# Reading the surface of RcsB through a minibinder

A leucine near the start of a helix marked our site on RcsB, a transcriptional regulatory protein from Achromobacter. A 78-residue minibinder laid two helices around it, each meeting it with a phenylalanine. Every structure and binding outcome here came from computation, not measurement.

The target: MRVIAIDDHPLILAGIEQIVNDQPDTRLVGRASTIAELRDLLATTACDVLIADYSLPREDSADGLSLLRQLQRQYPDLKIIVLTMLDNAALIRVIMNSGVAALVSKRDPLNHISIALQSLRGGLTYQSPTMQSLLGESRHAVAGGTLSGREIEVLRLFAAGMSMTEVANKVNRTVKTASAHKVSAMRKLGVKNDSELHAALRDLRLL

The starting binder: MSRFPKKDRRYIELFEEFLRDYKDVKREYERSGGKDEYLRFILRRYEDVYDWAFDNFGEILPSEVIEEFRRLYEEAMR

This is the structural model for those sequences.
């Protein structure tokens, strides 16, 4: 089983490498720290499994869900393990429903990557304990849809303390359009007001 | 460093690189007077990677390496 991992921290990639290479008949065949490096690796390297941090910095304004869907369309046999600190239950439900093979929290011990790889060999999906708990919390919630790159940029600038007028100017849009992006993003995250939004953005860590 | 096997030295080097980046962001945040919310968000990410390293590497690296990680952290954040 040939594995590629993407994460923007070399220390995390080193830990992933050790866990993957300790698995029988499994090896890490590539490492990436950016989406551009990942695209080059996938184009030039045979790969069965991708271990991906959902919350990578976005240079091209694409959101993480758009990337996952694009990779699944372009590489239909690729199994994706999402490894992330993300703990928004509504967004975790959306990621689960996107068809990823496994959800593993970085808050769970690294051996859950080994369990995920073993589950994928058996044709099963896998969710680490923290992800199971979050999915239990969200089973009655209806939230979803794709956060666009523009929506993410608006949220990030708003979290940085900019007014919506300043955000609109920064993204070269009207205040009405920028505010619509904020409202759309809030709906997709399942938050109802700015207080909840600030809490969610702090907990998401990459917006 | 020569007292650690080559594999363990690789982890120590990666942790040192991480700490340099973390210290640089912390210093920039302090220059802002502790008021830059984006830098505070980025600092929280470094804090999470630090916690992740101690939570996970204790099971895959020798205790001497983990002790060296702690020593380097204390020195860097003094």
């Amino acid at each position: 089983m040939r594995v590629i991992a993407i994460d923007d921290h070399p220390l995390i990639l080193a830990g992933i490498e050790q866990i993957v290479n300790d698995q029988p008949d499994t090896r890490l065949v590539g490492r990436a720290s950016t989406i551009a490096e990942l695209r080059d690796l996938l184009a030039t390297t045979a790969c069965d499994v991708l271990i991906a941090d959902y919350s990578l910095p976005r240079e091209d304004s694409a959101d993480g869900l758009s990337l996952l869907r694009q990779l699944q369309r372009q590489y239909p046999d690729l199994k994706i393990i999402v490894l992330t600190m993300l703990d928004n239950a509504a967004l975790i439900r959306v990621i689960m429903n996107s068809g990823v093979a496994a959800l593993v929290s970085k808050r769970d011990p690294l051996n859950h990557i080994s369990i995920a790889l073993q589950s994928l060999r058996g044709g099963l999906t896998y969710q680490s304990p923290t992800m199971q708990s979050l999915l239990g919390e969200s089973r009655h919630a209806v939230a979803g849809g794709t956060l666009s790159g523009r929506e993410i940029e608006v949220l990030r600038l708003f979290a940085a303390g900019m007014s919506m007028t300043e955000v609109a100017n920064k993204v070269n849009r009207t205040v009405k359009t920028a505010s619509a992006h904020k409202v759309s993003a809030m709906r997709k995250l399942g938050v109802k007001n700015d207080s909840e939004l600030h809490a969610a953005l702090r907990d998401l860590r990459l917006l | 460093m020569s007292r650690f096997p080559k594999k363990d030295r690789r982890y120590i080097e990666l942790f040192e690189e991480f700490l340099r980046d973390y210290k640089d962001v912390k210093r920039e945040y302090e220059r802002s007077g502790g008021k830059d919310e984006y830098l505070r968000f980025i600092l929280r990410r470094y804090e999470d990677v630090y916690d992740w390293a101690f939570d996970n590497f204790g099971e895959i690296l020798p205790s001497e390496v983990i002790e060296e990680f702690r020593r380097l952290y204390e020195e860097a954040m003094r």

Each variant was built on the best design so far, which I'll call the baseline.

## The second helix and its neighbors

We began with p.Leu14Ala/p.Trp52Ile, which was predicted to be unfavorable for binding. The binder's Leu14, on the first helix, had only grazed the target, while Trp52, on the second, had nestled against target Ile12, Met85, Lys106 and Leu110. The variant could not be placed reliably. Losing the broad indole was a plausible cause, though neither swap was tested alone.

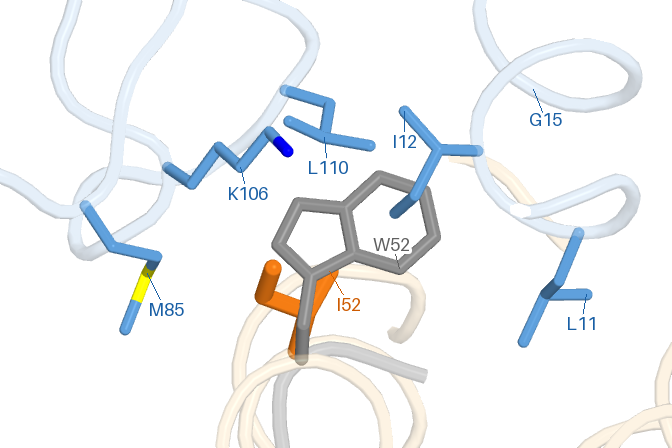
Here is p.Trp52Ile, with the old side chain gray, the new one orange, and target residues including Ile12, Met85, Lys106 and Leu110 blue. In every panel, a dashed line is a polar contact in that particular model; the text counts only contacts that most of the models share.

Modelled binding after p.Glu37Lys/p.Ile60Ala was worse than the baseline's. On the binder's second helix, Glu37 had lacked a lasting partner, whereas Ile60 had leaned on target Gln18. Again, no trustworthy arrangement emerged. Alanine may have been too short, but the charge reversal could also have mattered.

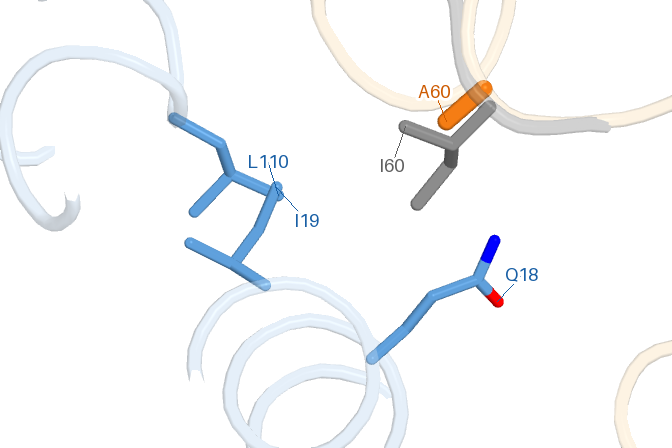
The p.Ile60Ala swap is overlaid on the earlier design's pose, near target Gln18, Ile19 and Leu110.

Under p.Tyr38Trp, the computed affinity hardly moved. Neither ring at this second-helix position engaged the target consistently, so the extra aromatic surface presumably had nothing to cover. The starting design remained the baseline.

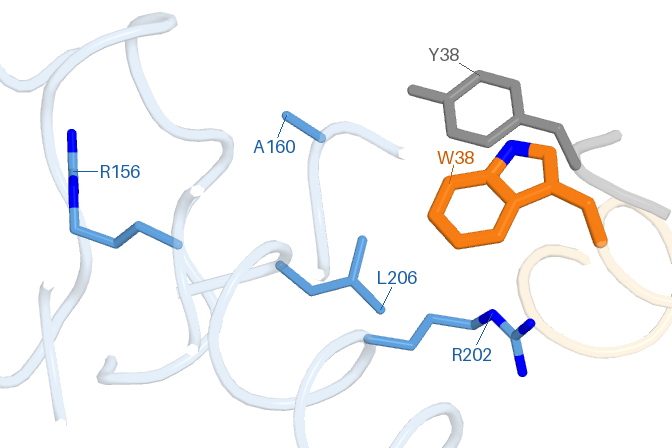
We see p.Tyr38Trp with target Arg156, Ala160, Arg202 and Leu206.

Applied to this binder, p.Asp55Arg was predicted to be beneficial for binding. The aspartate, on the second helix, had made no regular contact, but arginine hydrogen-bonded to the backbone of target Lys106. Its length and donor groups probably suited a backbone carbonyl, to which a carboxylate has nothing to offer. This became the baseline.

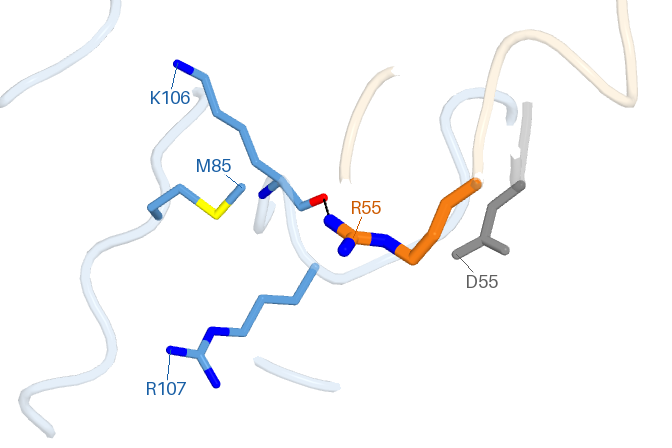
The p.Asp55Arg swap appears beside target Met85, Lys106 and Arg107.

## Around the target's Leu11 helix

The pair p.Leu14Tyr/p.Phe41Gly came out as unfavorable for predicted binding. Where the binder's Leu14 had brushed target Pro10, Leu11 and Ala14, tyrosine pressed against them. Binder position 41 had no stable contact in this baseline or the variant. The ring may have crowded the interface, or glycine may have loosened the second helix.

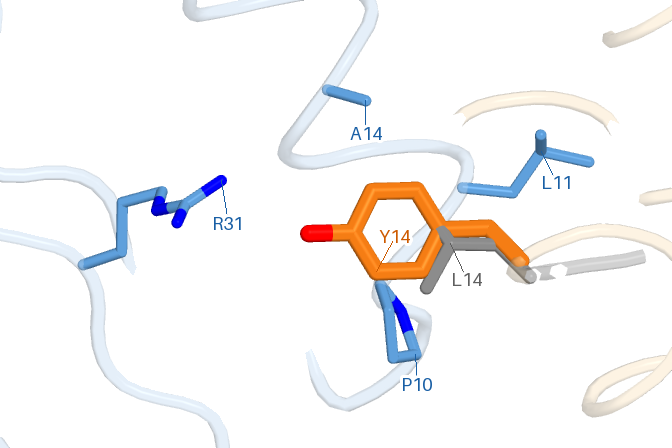
This view shows p.Leu14Tyr with target Pro10, Leu11 and Ala14.

After p.Tyr11Val/p.Asn56Phe, binding was expected to be weaker than the baseline's. The binder's Tyr11 had rested on target Ala14, hydrogen-bonding to its backbone and to Gln18; valine merely skimmed target Leu11 and Gln18. Binder Phe56 lay against target Gly15, Ile19 and Leu110, but gave up asparagine's hydrogen bond to the Leu110 backbone. Either loss could have been responsible.

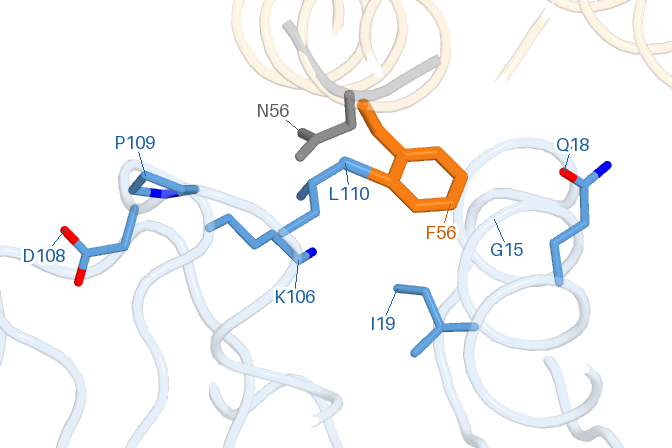
Here is p.Asn56Phe among target Gly15, Ile19 and Leu110.

Under p.Leu14Phe alone, the predicted affinity moved downward. Like tyrosine, phenylalanine turned a light touch on target Pro10, Leu11 and Ala14 into fuller packing. Notice that closer contact did not mean a better design. My inference is that the gap between the helices accommodated leucine more comfortably than a rigid ring.

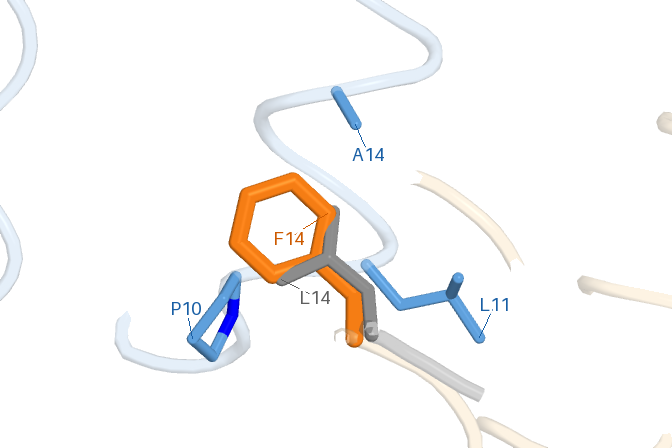
The p.Leu14Phe swap is shown with target Pro10, Leu11 and Ala14.

Applied together, p.Arg10Glu/p.Glu37Arg were predicted to be neutral for binding. On the binder's first helix, Arg10 had formed a salt bridge with target Glu17 while sitting near the positive charge of target Arg31. Glutamate dropped the attraction and the repulsion, which perhaps cancelled. Binder position 37 stayed unengaged, and neither swap was kept.

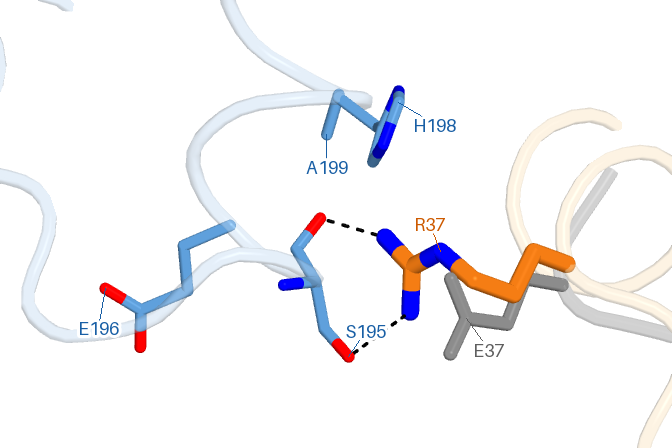
For p.Glu37Arg, the old binder is overlaid on the new pose, near target Ser195, Glu196, His198 and Ala199.

In the model, p.Ile42Leu/p.Trp52Phe was neutral for binding. Binder position 42 had no settled partner either way. Phe52 kept target Ile12, Lys106 and Leu110 but let go of Met85, suggesting that a smaller aromatic could do much of the job. Elsewhere on the binder, Arg55 lost its hydrogen bond, Leu14 settled onto target Pro10 and Leu11, and Ile60's backbone bonded to target Gln18. The baseline stood.

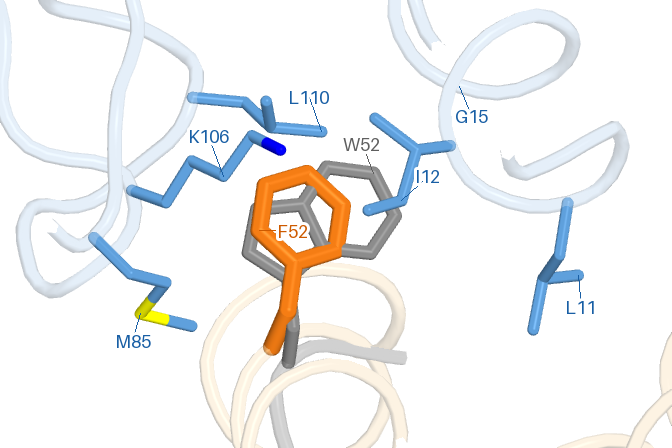
We see p.Trp52Phe with target Ile12, Met85, Lys106 and Leu110.

## The target's His9, Pro57 and Gln18

Predicted binding after p.Phe18Glu/p.Phe41Trp was better than the baseline's. Neither phenylalanine had held a persistent contact. Now Glu18, on the binder's first helix, lay against target His9 and Leu11, hydrogen-bonding to the histidine and the leucine's backbone. Carboxylates often suit the exposed amides at a helix's start. Meanwhile, binder Trp41 reached target Pro57 and Arg202.

The binder's Trp52 also left target Met85 and bonded to the Lys106 backbone as binder Arg55 released it. Both swaps were carried forward, and I cannot divide the credit.

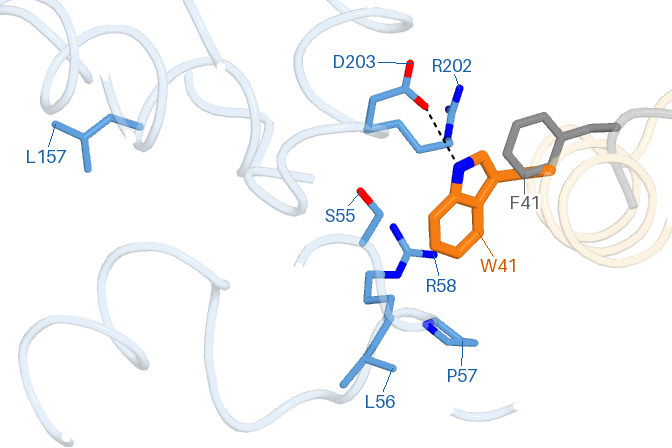
Here is p.Phe41Trp near target Ser55, Pro57, Arg202 and Asp203.

Under p.Ile60Val, the modelled affinity fell. The binder's Ile60 had by now spanned target Gln18 and Leu110, with its backbone hydrogen-bonded to Gln18. Valine retained only the packing on Gln18, and binder Phe57 also lost touch with Leu110. One carbon fewer apparently left this end of the helix less well seated, so isoleucine stayed.

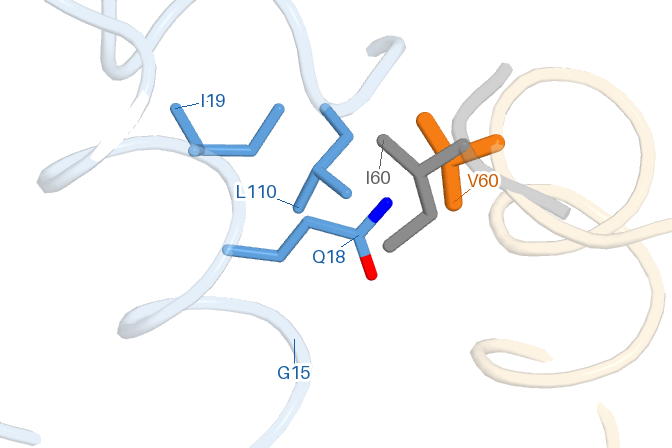
The p.Ile60Val swap appears with target Gly15, Gln18, Ile19 and Leu110.

Applied to the baseline, p.Tyr11Phe was predicted to benefit binding. Removing the hydroxyl from this first-helix residue erased its hydrogen bonds to target Ala14 and Gln18, yet the ring now covered Gly15 as well as Ala14. Such small residues leave a flat patch, which may have preferred a plain ring to a hydroxyl that had to shed water. This variant became the baseline.

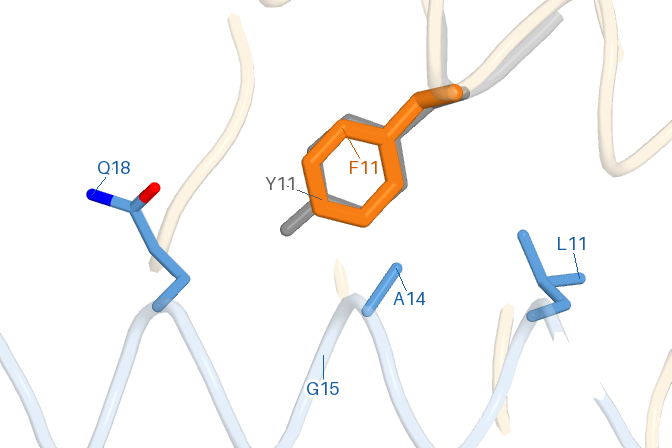
This view shows p.Tyr11Phe with target Ala14, Gly15 and Gln18.

The swap p.Ile60Phe was computed to be neutral for binding. Phenylalanine touched target Gln18 and Leu110 as isoleucine had, although binder Glu59 lost its hold on Leu110 and binder Phe11 slipped off Gly15. Set beside valine, this suggested that reach mattered more here than exact shape. Isoleucine was retained.

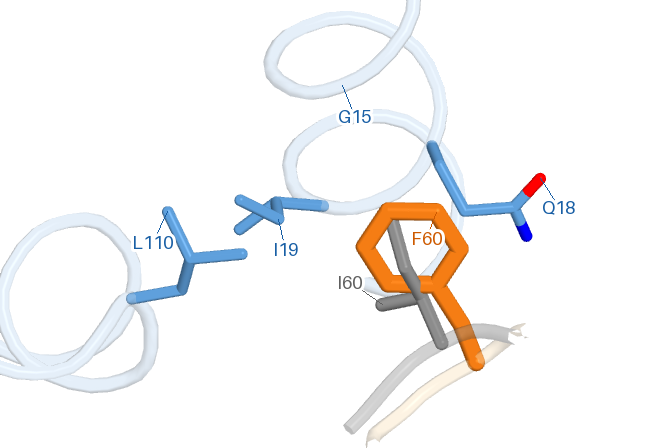
We see p.Ile60Phe beside target Gln18, Ile19 and Leu110.

## The target's loops

Expected binding after p.Glu18His was on par with the baseline's. Histidine still leaned on target His9 but lacked glutamate's hydrogen bonds, so those were apparently dispensable. The binder's Arg45 gained contact with His9, perhaps compensating, while its Arg55 lost a bond it had acquired to the backbone of target Arg107. Glutamate stayed.

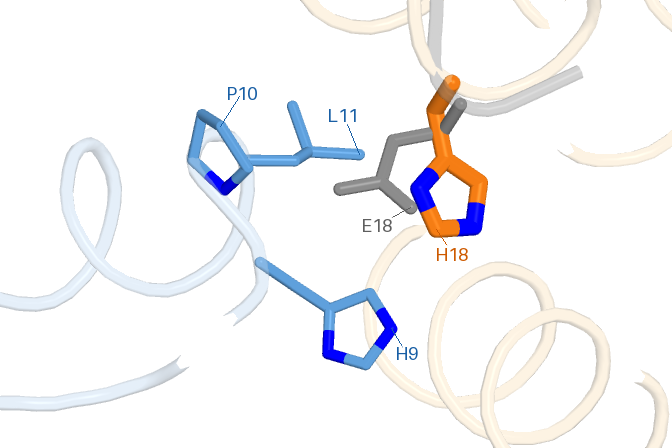
Here is p.Glu18His with target His9, Pro10 and Leu11.

Under p.Arg45Asn, the predicted affinity dropped. From the binder's second helix, Arg45 had formed salt bridges with target Asp8 and Asp53 and a hydrogen bond to the Ser55 backbone. Asparagine scarcely reached target His9, and binder Glu18 lost part of its grip too. This acidic patch seemed to call for a long, positive side chain.

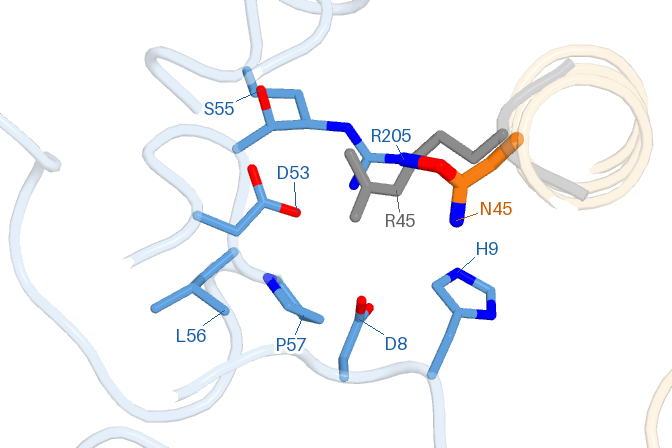
The p.Arg45Asn swap is shown among target Asp8, His9, Asp53 and Ser55.

Applied to this binder, p.Ile42Pro/p.Glu59Leu was predicted to be detrimental to binding. The binder's Ile42 had come to rest on target Pro57; proline lost that contact and may have distorted the helix, as nearby Arg45 parted from target Ser55. Binder Glu59 had hydrogen-bonded to the backbone of target Leu110 and Asn111, which leucine only brushed. Either swap could have done the damage, and neither was kept.

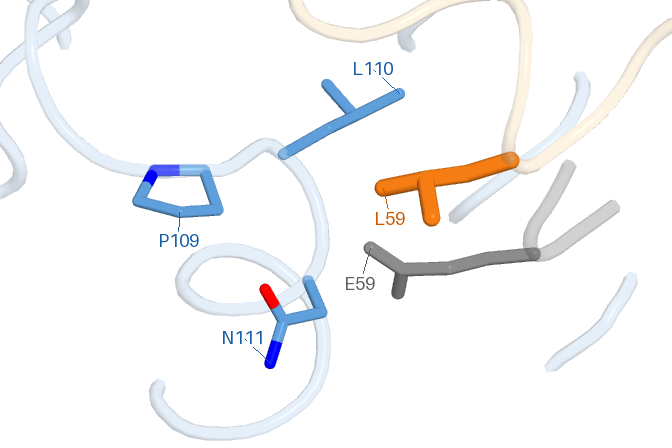
This view shows p.Glu59Leu with target Pro109, Leu110 and Asn111.

## The whole interface

The best design carried p.Tyr11Phe/p.Phe18Glu/p.Phe41Trp/p.Asp55Arg. Its predicted binding was far better than the starting binder's, and its interface was modelled with confidence.

Its sequence: MSRFPKKDRRFIELFEEELRDYKDVKREYERSGGKDEYLRWILRRYEDVYDWAFRNFGEILPSEVIEEFRRLYEEAMR

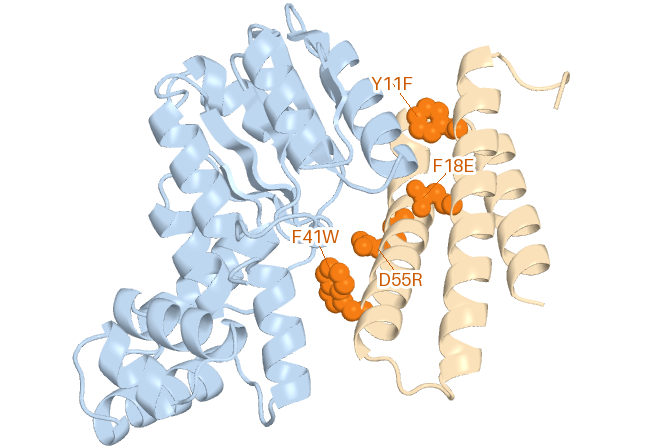
The final complex shows the target in pale blue and the binder in pale orange, with side chains that differ from the start as orange spheres.

So what did the predictions favor? At the binder's center, they favored an aromatic at 52 against target Ile12 and Leu110, and arginine at 45 facing target Asp8 and Asp53. Binder Phe15, Val49 and Phe57 surrounded target Leu11 but were never varied. On the first helix, they preferred phenylalanine at 11 and leucine at 14. Glutamate at 18 helped in combination with tryptophan at 41, and histidine at 18 served about equally.

Along the target's Lys106 to Asn111 loop, they favored arginine at binder position 55 and isoleucine or phenylalanine at 60. Less certainly, they supported keeping 56 and 59 polar, and keeping glycine and proline out of the second helix. The clearest things to avoid were a ring at 14, a shortened side chain at 60, and the loss of arginine at 45.